Scientist: The target is HypA, a nickel metallochaperone from Actinomycetes that helps hydrogenases mature. Its sequence is: MHEIGYCAGVLEAVERRAAGRPVARIGVLVGALHRISPAAFEQSFQLVADGGVASGARTEVAIAPVRASCTACPAAFESTEASPACPDCHSTQVATQGGDELVLQWVEYTEAQDGAAAREHAGPVPVAVREDH

The starting minibinder, 79 residues long, is: SEEEAFEMFKKMIRKHPRKMMKFFGRLDDLEEYFDELSGDELFEIFEDLEEDISEEDKEFFKNLFKDGSFKRIMRRISQ

Modelled complex:
Amino acid sequence: MHEIGYCAGVLEAVERRAAGRPVARIGVLVGALHRISPAAFEQSFQLVADGGVASGARTEVAIAPVRASCTACPAAFESTEASPACPDCHSTQVATQGGDELVLQWVEYTEAQDGAAAREHAGPVPVAVREDH
Amino acid sequence: SEEEAFEMFKKMIRKHPRKMMKFFGRLDDLEEYFDELSGDELFEIFEDLEEDISEEDKEFFKNLFKDGSFKRIMRRISQ
């Protein structure tokens, strides 16, 4: 359900960078804690993008894991869970970081001239609510 | 019609991306209670956000929440 809100934010960033150029594909980093599959993200993105410059665009969604450190032993690991158990000692006393990212990584524009696709890497630009100005 | 409302909803998402991000963020916080929220409560959550939108667009969302169309759209999208 909440994929629509994520896709609306990503679409704003895409359209701002595109500046009217048709978009063929986008690259997005989505934290594992958002519980979004790449397929569900693409369906929702294409739904909200319909009728604009990103109409029909494909998405490449990378899932960013939670980085976890056990506080009961020296283990460090990656997880897709907010409260994972340590794989080594099975303790639930685990410190976690990350997994909440929503970042537009790149935009690829539709082939327009000479048959070459153009991909613009914006760098990791977080998709965030703009301040009121 | 229901299809007309769905098409306008998609346009409104593109028109108001920041408000929609905030609105769906609030609904995510209330996910366990979503089915129990009335149309009036949905509109109150929507209005409590600080993003400005036109009175015409507010009226669209008000009607969308109160006539049950929003919940039907959300169920359709979740399929």

Where does it sit?

Colleague: Against the target's N-terminal stretch, including Met1, His2, Ile4 and Ala8, and the helix carrying Leu47 and Val48. Acidic Glu12 and Asp50 flank this largely nonpolar surface. All structures and outcomes here are computed predictions, with nothing measured in an assay.

Scientist: With that binder as our baseline, take Arg14→Met. The arginine touches target Leu11, Val48 and Ala49 and hydrogen-bonds to the Val48 and Asp50 backbone. Is predicted binding better or worse?

Colleague: Worse, with no reliable placement on the target. Methionine cannot donate those hydrogen bonds, which may matter in this setting.

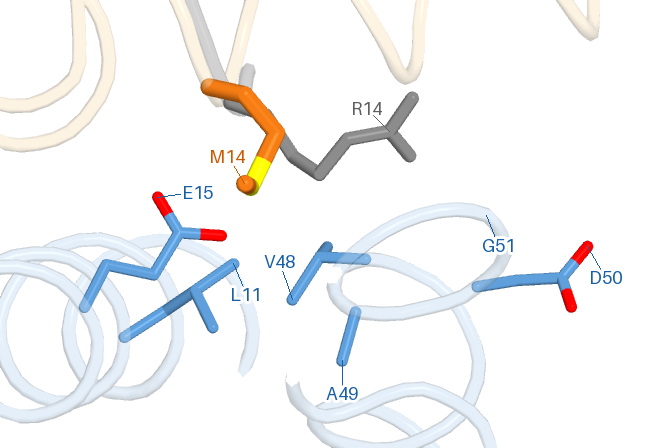
Arg14→Met near target Leu11, Val48 and Asp50, with the old side chain gray, the new one orange and target residues blue. Only one of the repeated predictions is pictured each time, with dashes for its possible hydrogen bonds; the text follows the consensus of the predictions, so the two can differ.

Scientist: Binder Asp28 rests against target His2. Does Asp28→Pro change the modelled hold?

Colleague: Not really. Proline has no lasting contact, and binder Arg14 slips off Val48 and Ala49. The aspartate apparently contributes little.

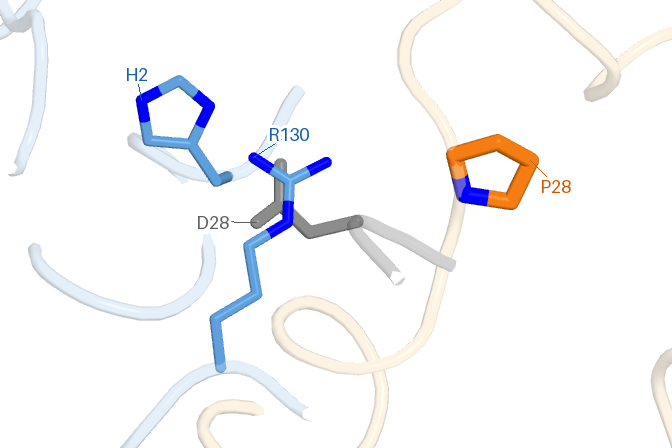
Asp28→Pro beside target His2 and Arg130.

Scientist: Binder Phe6 touches target Leu47, while Met21 meets Ala8, Gly9 and Val129. Does Phe6→Trp + Met21→Gln push predicted affinity up or down?

Colleague: Down, and the complex becomes uncertain. Either the larger ring or the added polarity could be responsible.

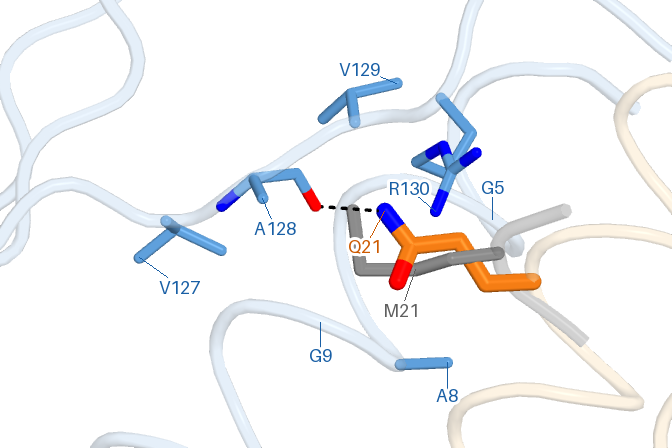
Met21→Gln near target Ala8, Gly9 and Val129.

Scientist: Binder Asp40 and Glu41, in helix 3, have no regular target contact. Is Asp40→Glu + Glu41→Asp expected to hurt binding?

Colleague: No, it's essentially neutral. Both stay acidic and away from the target. Binder Arg14 loses touch with Leu11, for no evident reason.

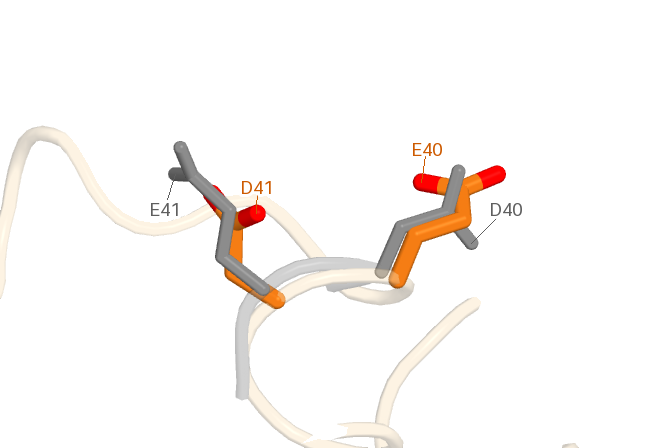
Asp40→Glu + Glu41→Asp, with no target residue close enough to draw.

Scientist: Next is Asp28→Lys + Ile77→Phe. Asp28 meets target His2, and Ile77, in helix 5, meets Ile4 and Leu47. Is this design predicted to bind less or more avidly?

Colleague: More avidly, so it becomes the baseline. Lys28 still touches His2, while Phe77 adds Ser44 and Val48. Binder Gln79 gains a hydrogen bond to Gln43, though Lys10 leaves Leu47 and Arg14 leaves Ala49. The ring plausibly fills the space between the target helices better, but the lysine may contribute too.

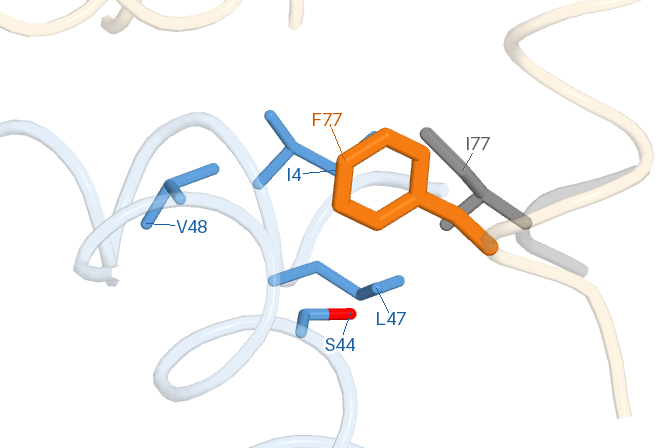
Ile77→Phe among target Ile4, Ser44, Leu47 and Val48.

Scientist: Binder Lys10 now touches target Val48 and forms a salt bridge with Asp50, and Gln79 bonds to Gln43. Does Lys10→His + Gln79→Ser leave predicted binding better or worse?

Colleague: Far worse, without a dependable binding mode. Both replacements are shorter and may fall short of their partners.

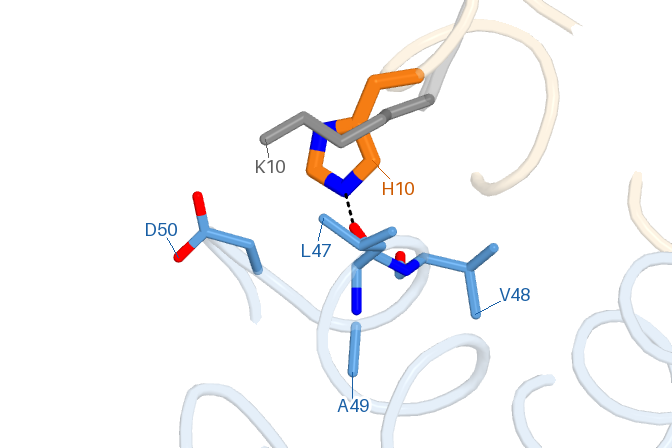
Lys10→His near target Leu47, Val48 and Asp50.

Scientist: Binder Ile13 touches target Ala8 and Val48. Arg14 touches Leu11 and keeps its bonds to the target backbone. Does Ile13→Leu + Arg14→Met alter the computed hold?

Colleague: Yes, it holds better, and both carry forward. Leu13 meets Ile4 and Val48, and Met14 lies along Leu11 and Glu12. Binder Lys10 trades its salt bridge for hydrogen bonds to the Leu47 and Asp50 backbone. Met14 was unfavorable alone in the starting binder, so its value probably depends on its surroundings, which now include Leu13 and Phe77.

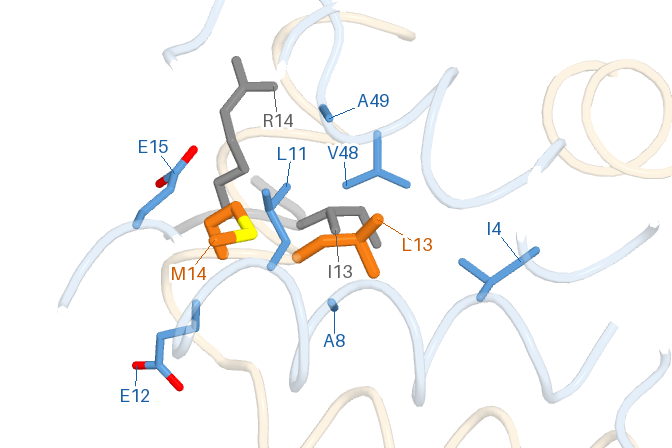
Ile13→Leu + Arg14→Met near target Ile4, Ala8, Leu11, Glu12 and Val48.

Scientist: Binder Lys28 contacts target His2, and Phe34 contacts Met1. Which way does Lys28→Ile + Phe34→Val move predicted affinity?

Colleague: Sharply down, leaving the placement unresolved. Position 28 tolerated proline earlier, so I suspect the lost ring against Met1, though neither mutation is isolated.

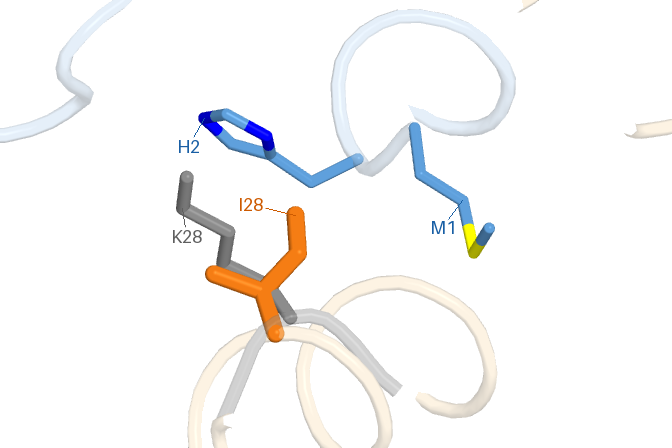
Lys28→Ile, overlaid on the baseline pose, beside target Met1 and His2.

Scientist: Binder Leu13 sits against target Ile4 and Val48, and Leu27 against Met1. Would Leu13→Gln + Leu27→Met hurt modelled binding?

Colleague: Yes, badly, and no convincing complex emerges. Putting an amide between nonpolar side chains is probably costly, although Met27 could share the blame.

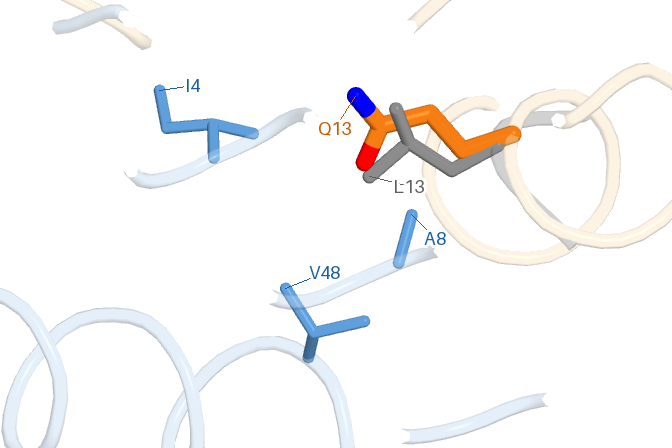
Leu13→Gln, overlaid on the baseline pose, near target Ile4, Ala8 and Val48.

Scientist: Met14→Arg + Phe77→Ile restores two starting residues. Met14 touches target Leu11 and Glu12, and Phe77 spans Ile4, Ser44, Leu47 and Val48. Is predicted binding less or more avid?

Colleague: Much less avid. Arg14 regains Val48 and its bond to the Asp50 backbone, and binder Lys10 swaps its backbone bonds for the old salt bridge. Ile77, however, reaches only Ile4 and Leu47. Those recovered polar contacts seemingly cannot make up for what is lost.

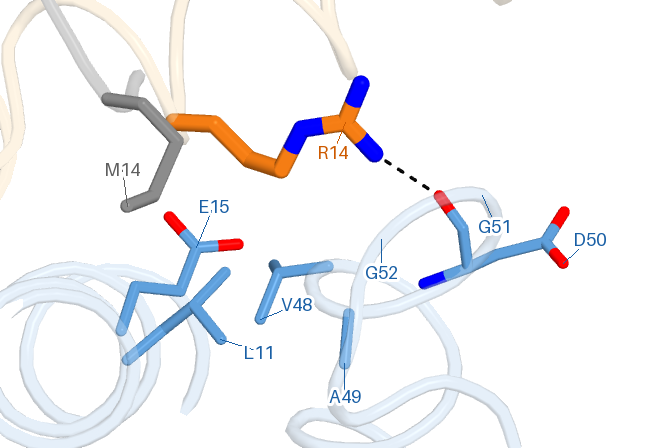
Met14→Arg near target Leu11, Val48 and Asp50.

Scientist: Binder Met74 touches target Met1 and Ile4, near Phe77's patch. Is Met74→Phe + Phe77→Asn better or worse in the predictions?

Colleague: Far worse, with no trustworthy arrangement. Small, polar asparagine probably leaves that patch poorly covered, and a rigid ring at 74 might cause crowding.

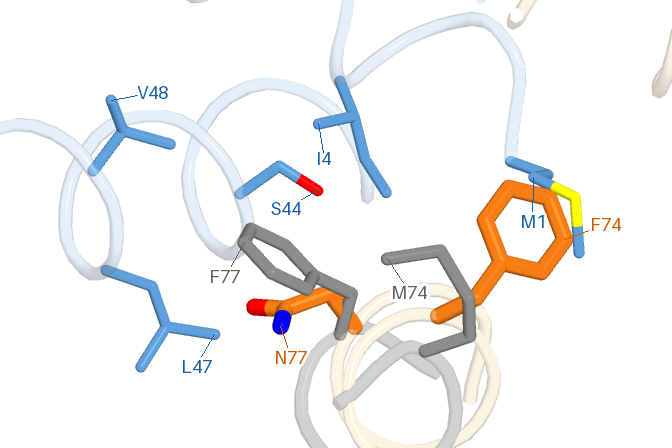
Met74→Phe + Phe77→Asn, overlaid on the baseline pose, near target Met1, Ile4, Leu47 and Val48.

Scientist: Binder Pro17, in helix 2, only grazes target Glu12. Does Pro17→Asn make any difference to the predicted hold?

Colleague: Yes, it improves, giving a new baseline. Asn17 touches Ala8 and hydrogen-bonds to Glu12. This mutation stands alone, so it earns the credit, probably because its amide offers a donor that proline lacks.

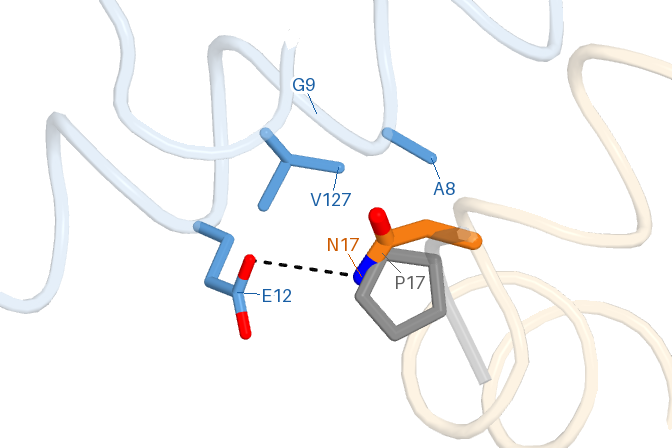
Pro17→Asn near target Ala8, Gly9 and Glu12.

Scientist: The binder's Glu50 lies near the like-charged target Asp132, and its Arg76 brushes Gln43 and Leu47. Does Glu50→Asp + Arg76→Ile raise or lower computed affinity?

Colleague: Neither, it seems, so the baseline stays. The shorter acid has no steady partner, and Ile76 settles against Leu47. These look like peripheral positions, where a tidier contact buys little.

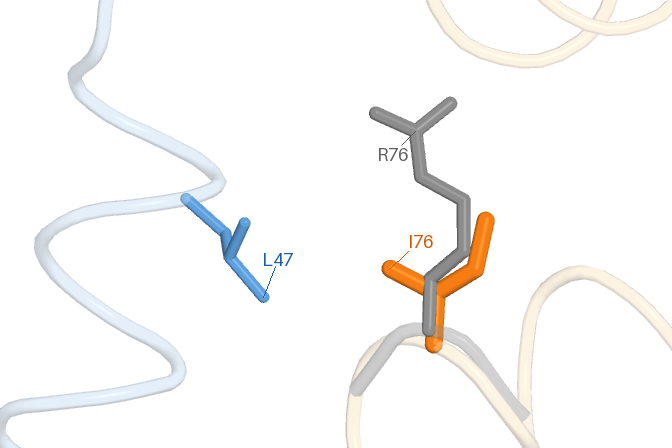
Arg76→Ile beside target Leu47.

Scientist: Binder Phe24 covers target Met1, His2 and Ile4, and Phe77 still spans Ile4, Ser44, Leu47 and Val48. Is Phe24→Tyr + Phe77→Leu predicted to harm binding?

Colleague: Yes, severely, and the binder has no clear position. Leucine is nonpolar but lacks the ring's breadth, while tyrosine's hydroxyl may fit poorly. Either could explain it.

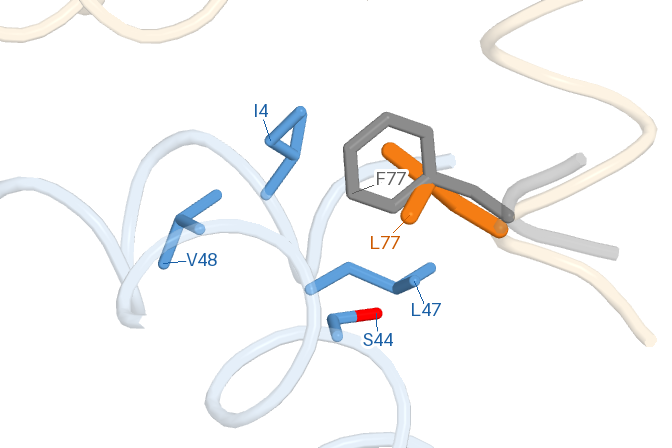
Phe77→Leu among target Ile4, Ser44, Leu47 and Val48.

Scientist: Binder Met21 now lies against target Gly5 and Tyr6, with Phe77 on its usual patch. Should we expect Met21→Phe + Phe77→Thr to bind less or more avidly?

Colleague: Far less avidly, with the docking in doubt. Threonine probably underfills the patch, so this says little about phenylalanine at 21.

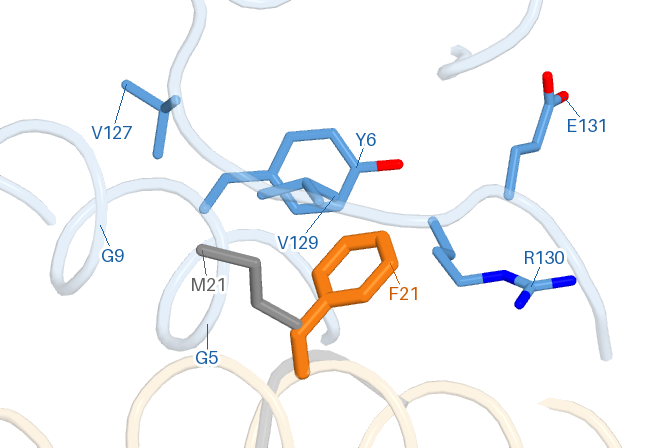
Met21→Phe near target Gly5, Tyr6, Val127 and Val129.

Scientist: Binder Lys10 bonds to the target's Leu47 backbone and touches Val48, while Lys28 touches His2. Is modelled binding better or worse with Lys10→Ile + Lys28→Asn?

Colleague: About equal, so neither is kept. Ile10 retains Val48 but loses the hydrogen bond, while Asn28 gains one to His2. The effects may cancel, or both may be small.

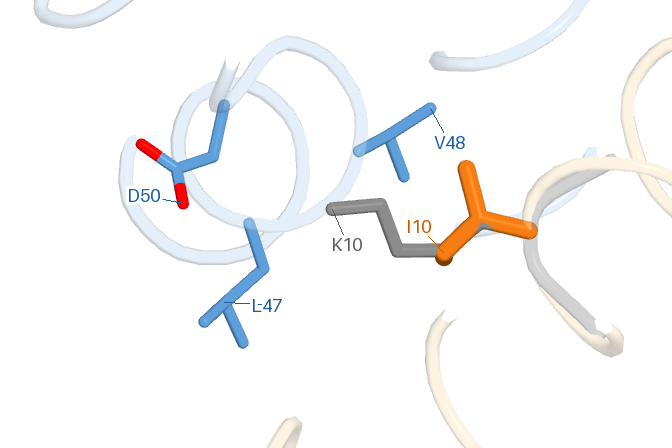
Lys10→Ile near target Leu47, Val48 and Asp50.

Scientist: Lys10 and Phe77 both contact target Leu47 and Val48. Does the conservative pair Lys10→Arg + Phe77→Tyr shift the predicted hold?

Colleague: Yes, it weakens greatly, and no credible fit appears. Charge and aromaticity survive, so the trouble may be arginine's bulk or a hydroxyl forced into nonpolar surroundings.

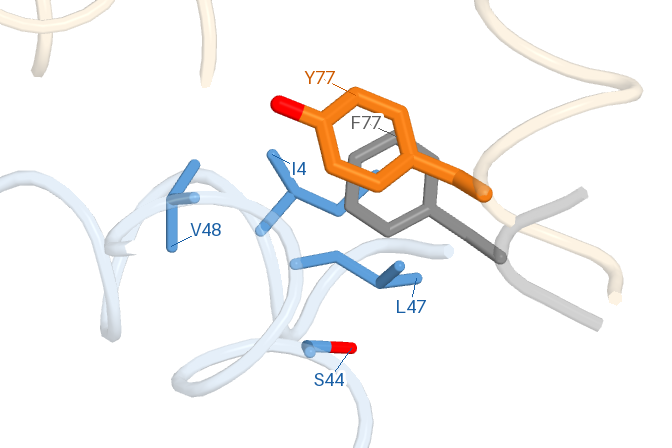
Phe77→Tyr among target Ile4, Ser44, Leu47 and Val48.

Scientist: Consider Lys10→Leu + Phe24→Thr, with Lys10 at target Leu47 and Val48, and Phe24 over Met1, His2 and Ile4. Does expected affinity go up or down?

Colleague: Steeply down, with no settled complex. Isoleucine was tolerated at 10 alongside Asn28, so losing Phe24's broad cover is the likelier cause, though unproven.

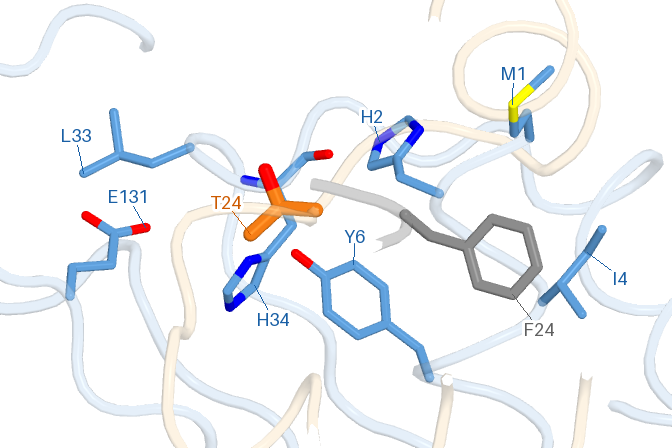
Phe24→Thr, overlaid on the baseline pose, near target Met1, His2 and Ile4.

Scientist: Binder Arg18 now lacks a consistent partner, and Met21 touches target Gly5 and Tyr6. Does Arg18→Tyr + Met21→Gln hurt predicted binding?

Colleague: No, it helps, and both are kept. Tyr18 rests on Ala128. Gln21 retains Gly5 and Tyr6, reaches Val127 and Ala128, and hydrogen-bonds to the Pro126 and Ala128 backbone. Binder Asn17 now bonds to the Gly5 backbone, though it leaves Ala8 and Leu13 leaves Val48. An amide seems suited to this loop's exposed backbone. Gln21's earlier setback may therefore reflect Trp6 or the different background, and here Tyr18 may share the credit.

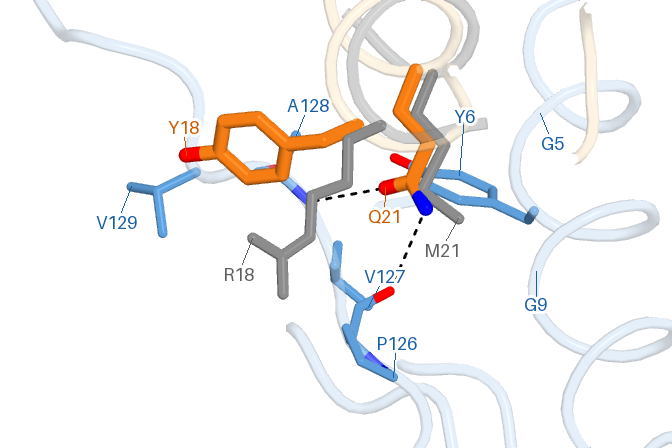
Arg18→Tyr + Met21→Gln near target Gly5, Tyr6, Pro126, Val127 and Ala128.

Scientist: Which design is best overall?

Colleague: That last one, predicted to bind far better than the start, with a confidently modelled interface. It carries Ile13→Leu + Arg14→Met + Pro17→Asn + Arg18→Tyr + Met21→Gln + Asp28→Lys + Ile77→Phe.

Its sequence is: SEEEAFEMFKKMLMKHNYKMQKFFGRLKDLEEYFDELSGDELFEIFEDLEEDISEEDKEFFKNLFKDGSFKRIMRRFSQ

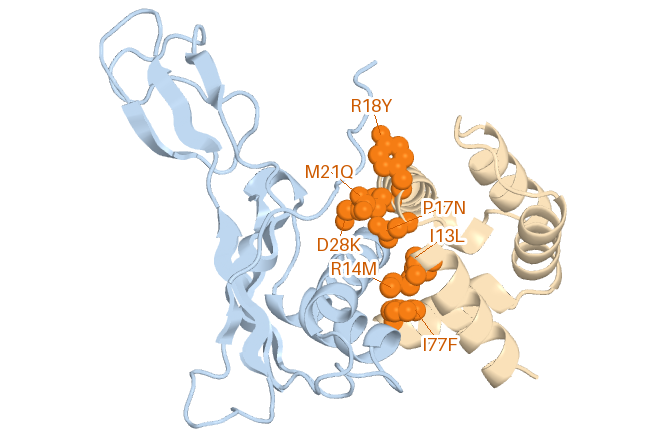
The whole final complex, with the target pale blue, the binder pale orange and side chains that differ from the start as orange spheres.

Scientist: So what does this target want from a binder?

Colleague: The predictions favor a nonpolar core. Binder Phe77 spans target Ile4, Ser44, Leu47 and Val48, while Leu13 and Met14 cover Ile4, Ala8 and Leu11. Binder Phe24, Leu27, Phe34 and Met74 gather around target Met1 and Ile4. Beside that core, they favor amides at binder positions 17 and 21 that can bond to the target backbone, with Tyr18 against Ala128. Binder positions 28, 40, 41, 50 and 76 look more forgiving, and position 10 may not need a charge.

They argue against replacing Phe77 or Phe24, shrinking Phe34 or making position 13 polar. Those warnings all come from paired mutations, so the strongest is for Phe77, where every replacement, even tyrosine, came with a large predicted loss.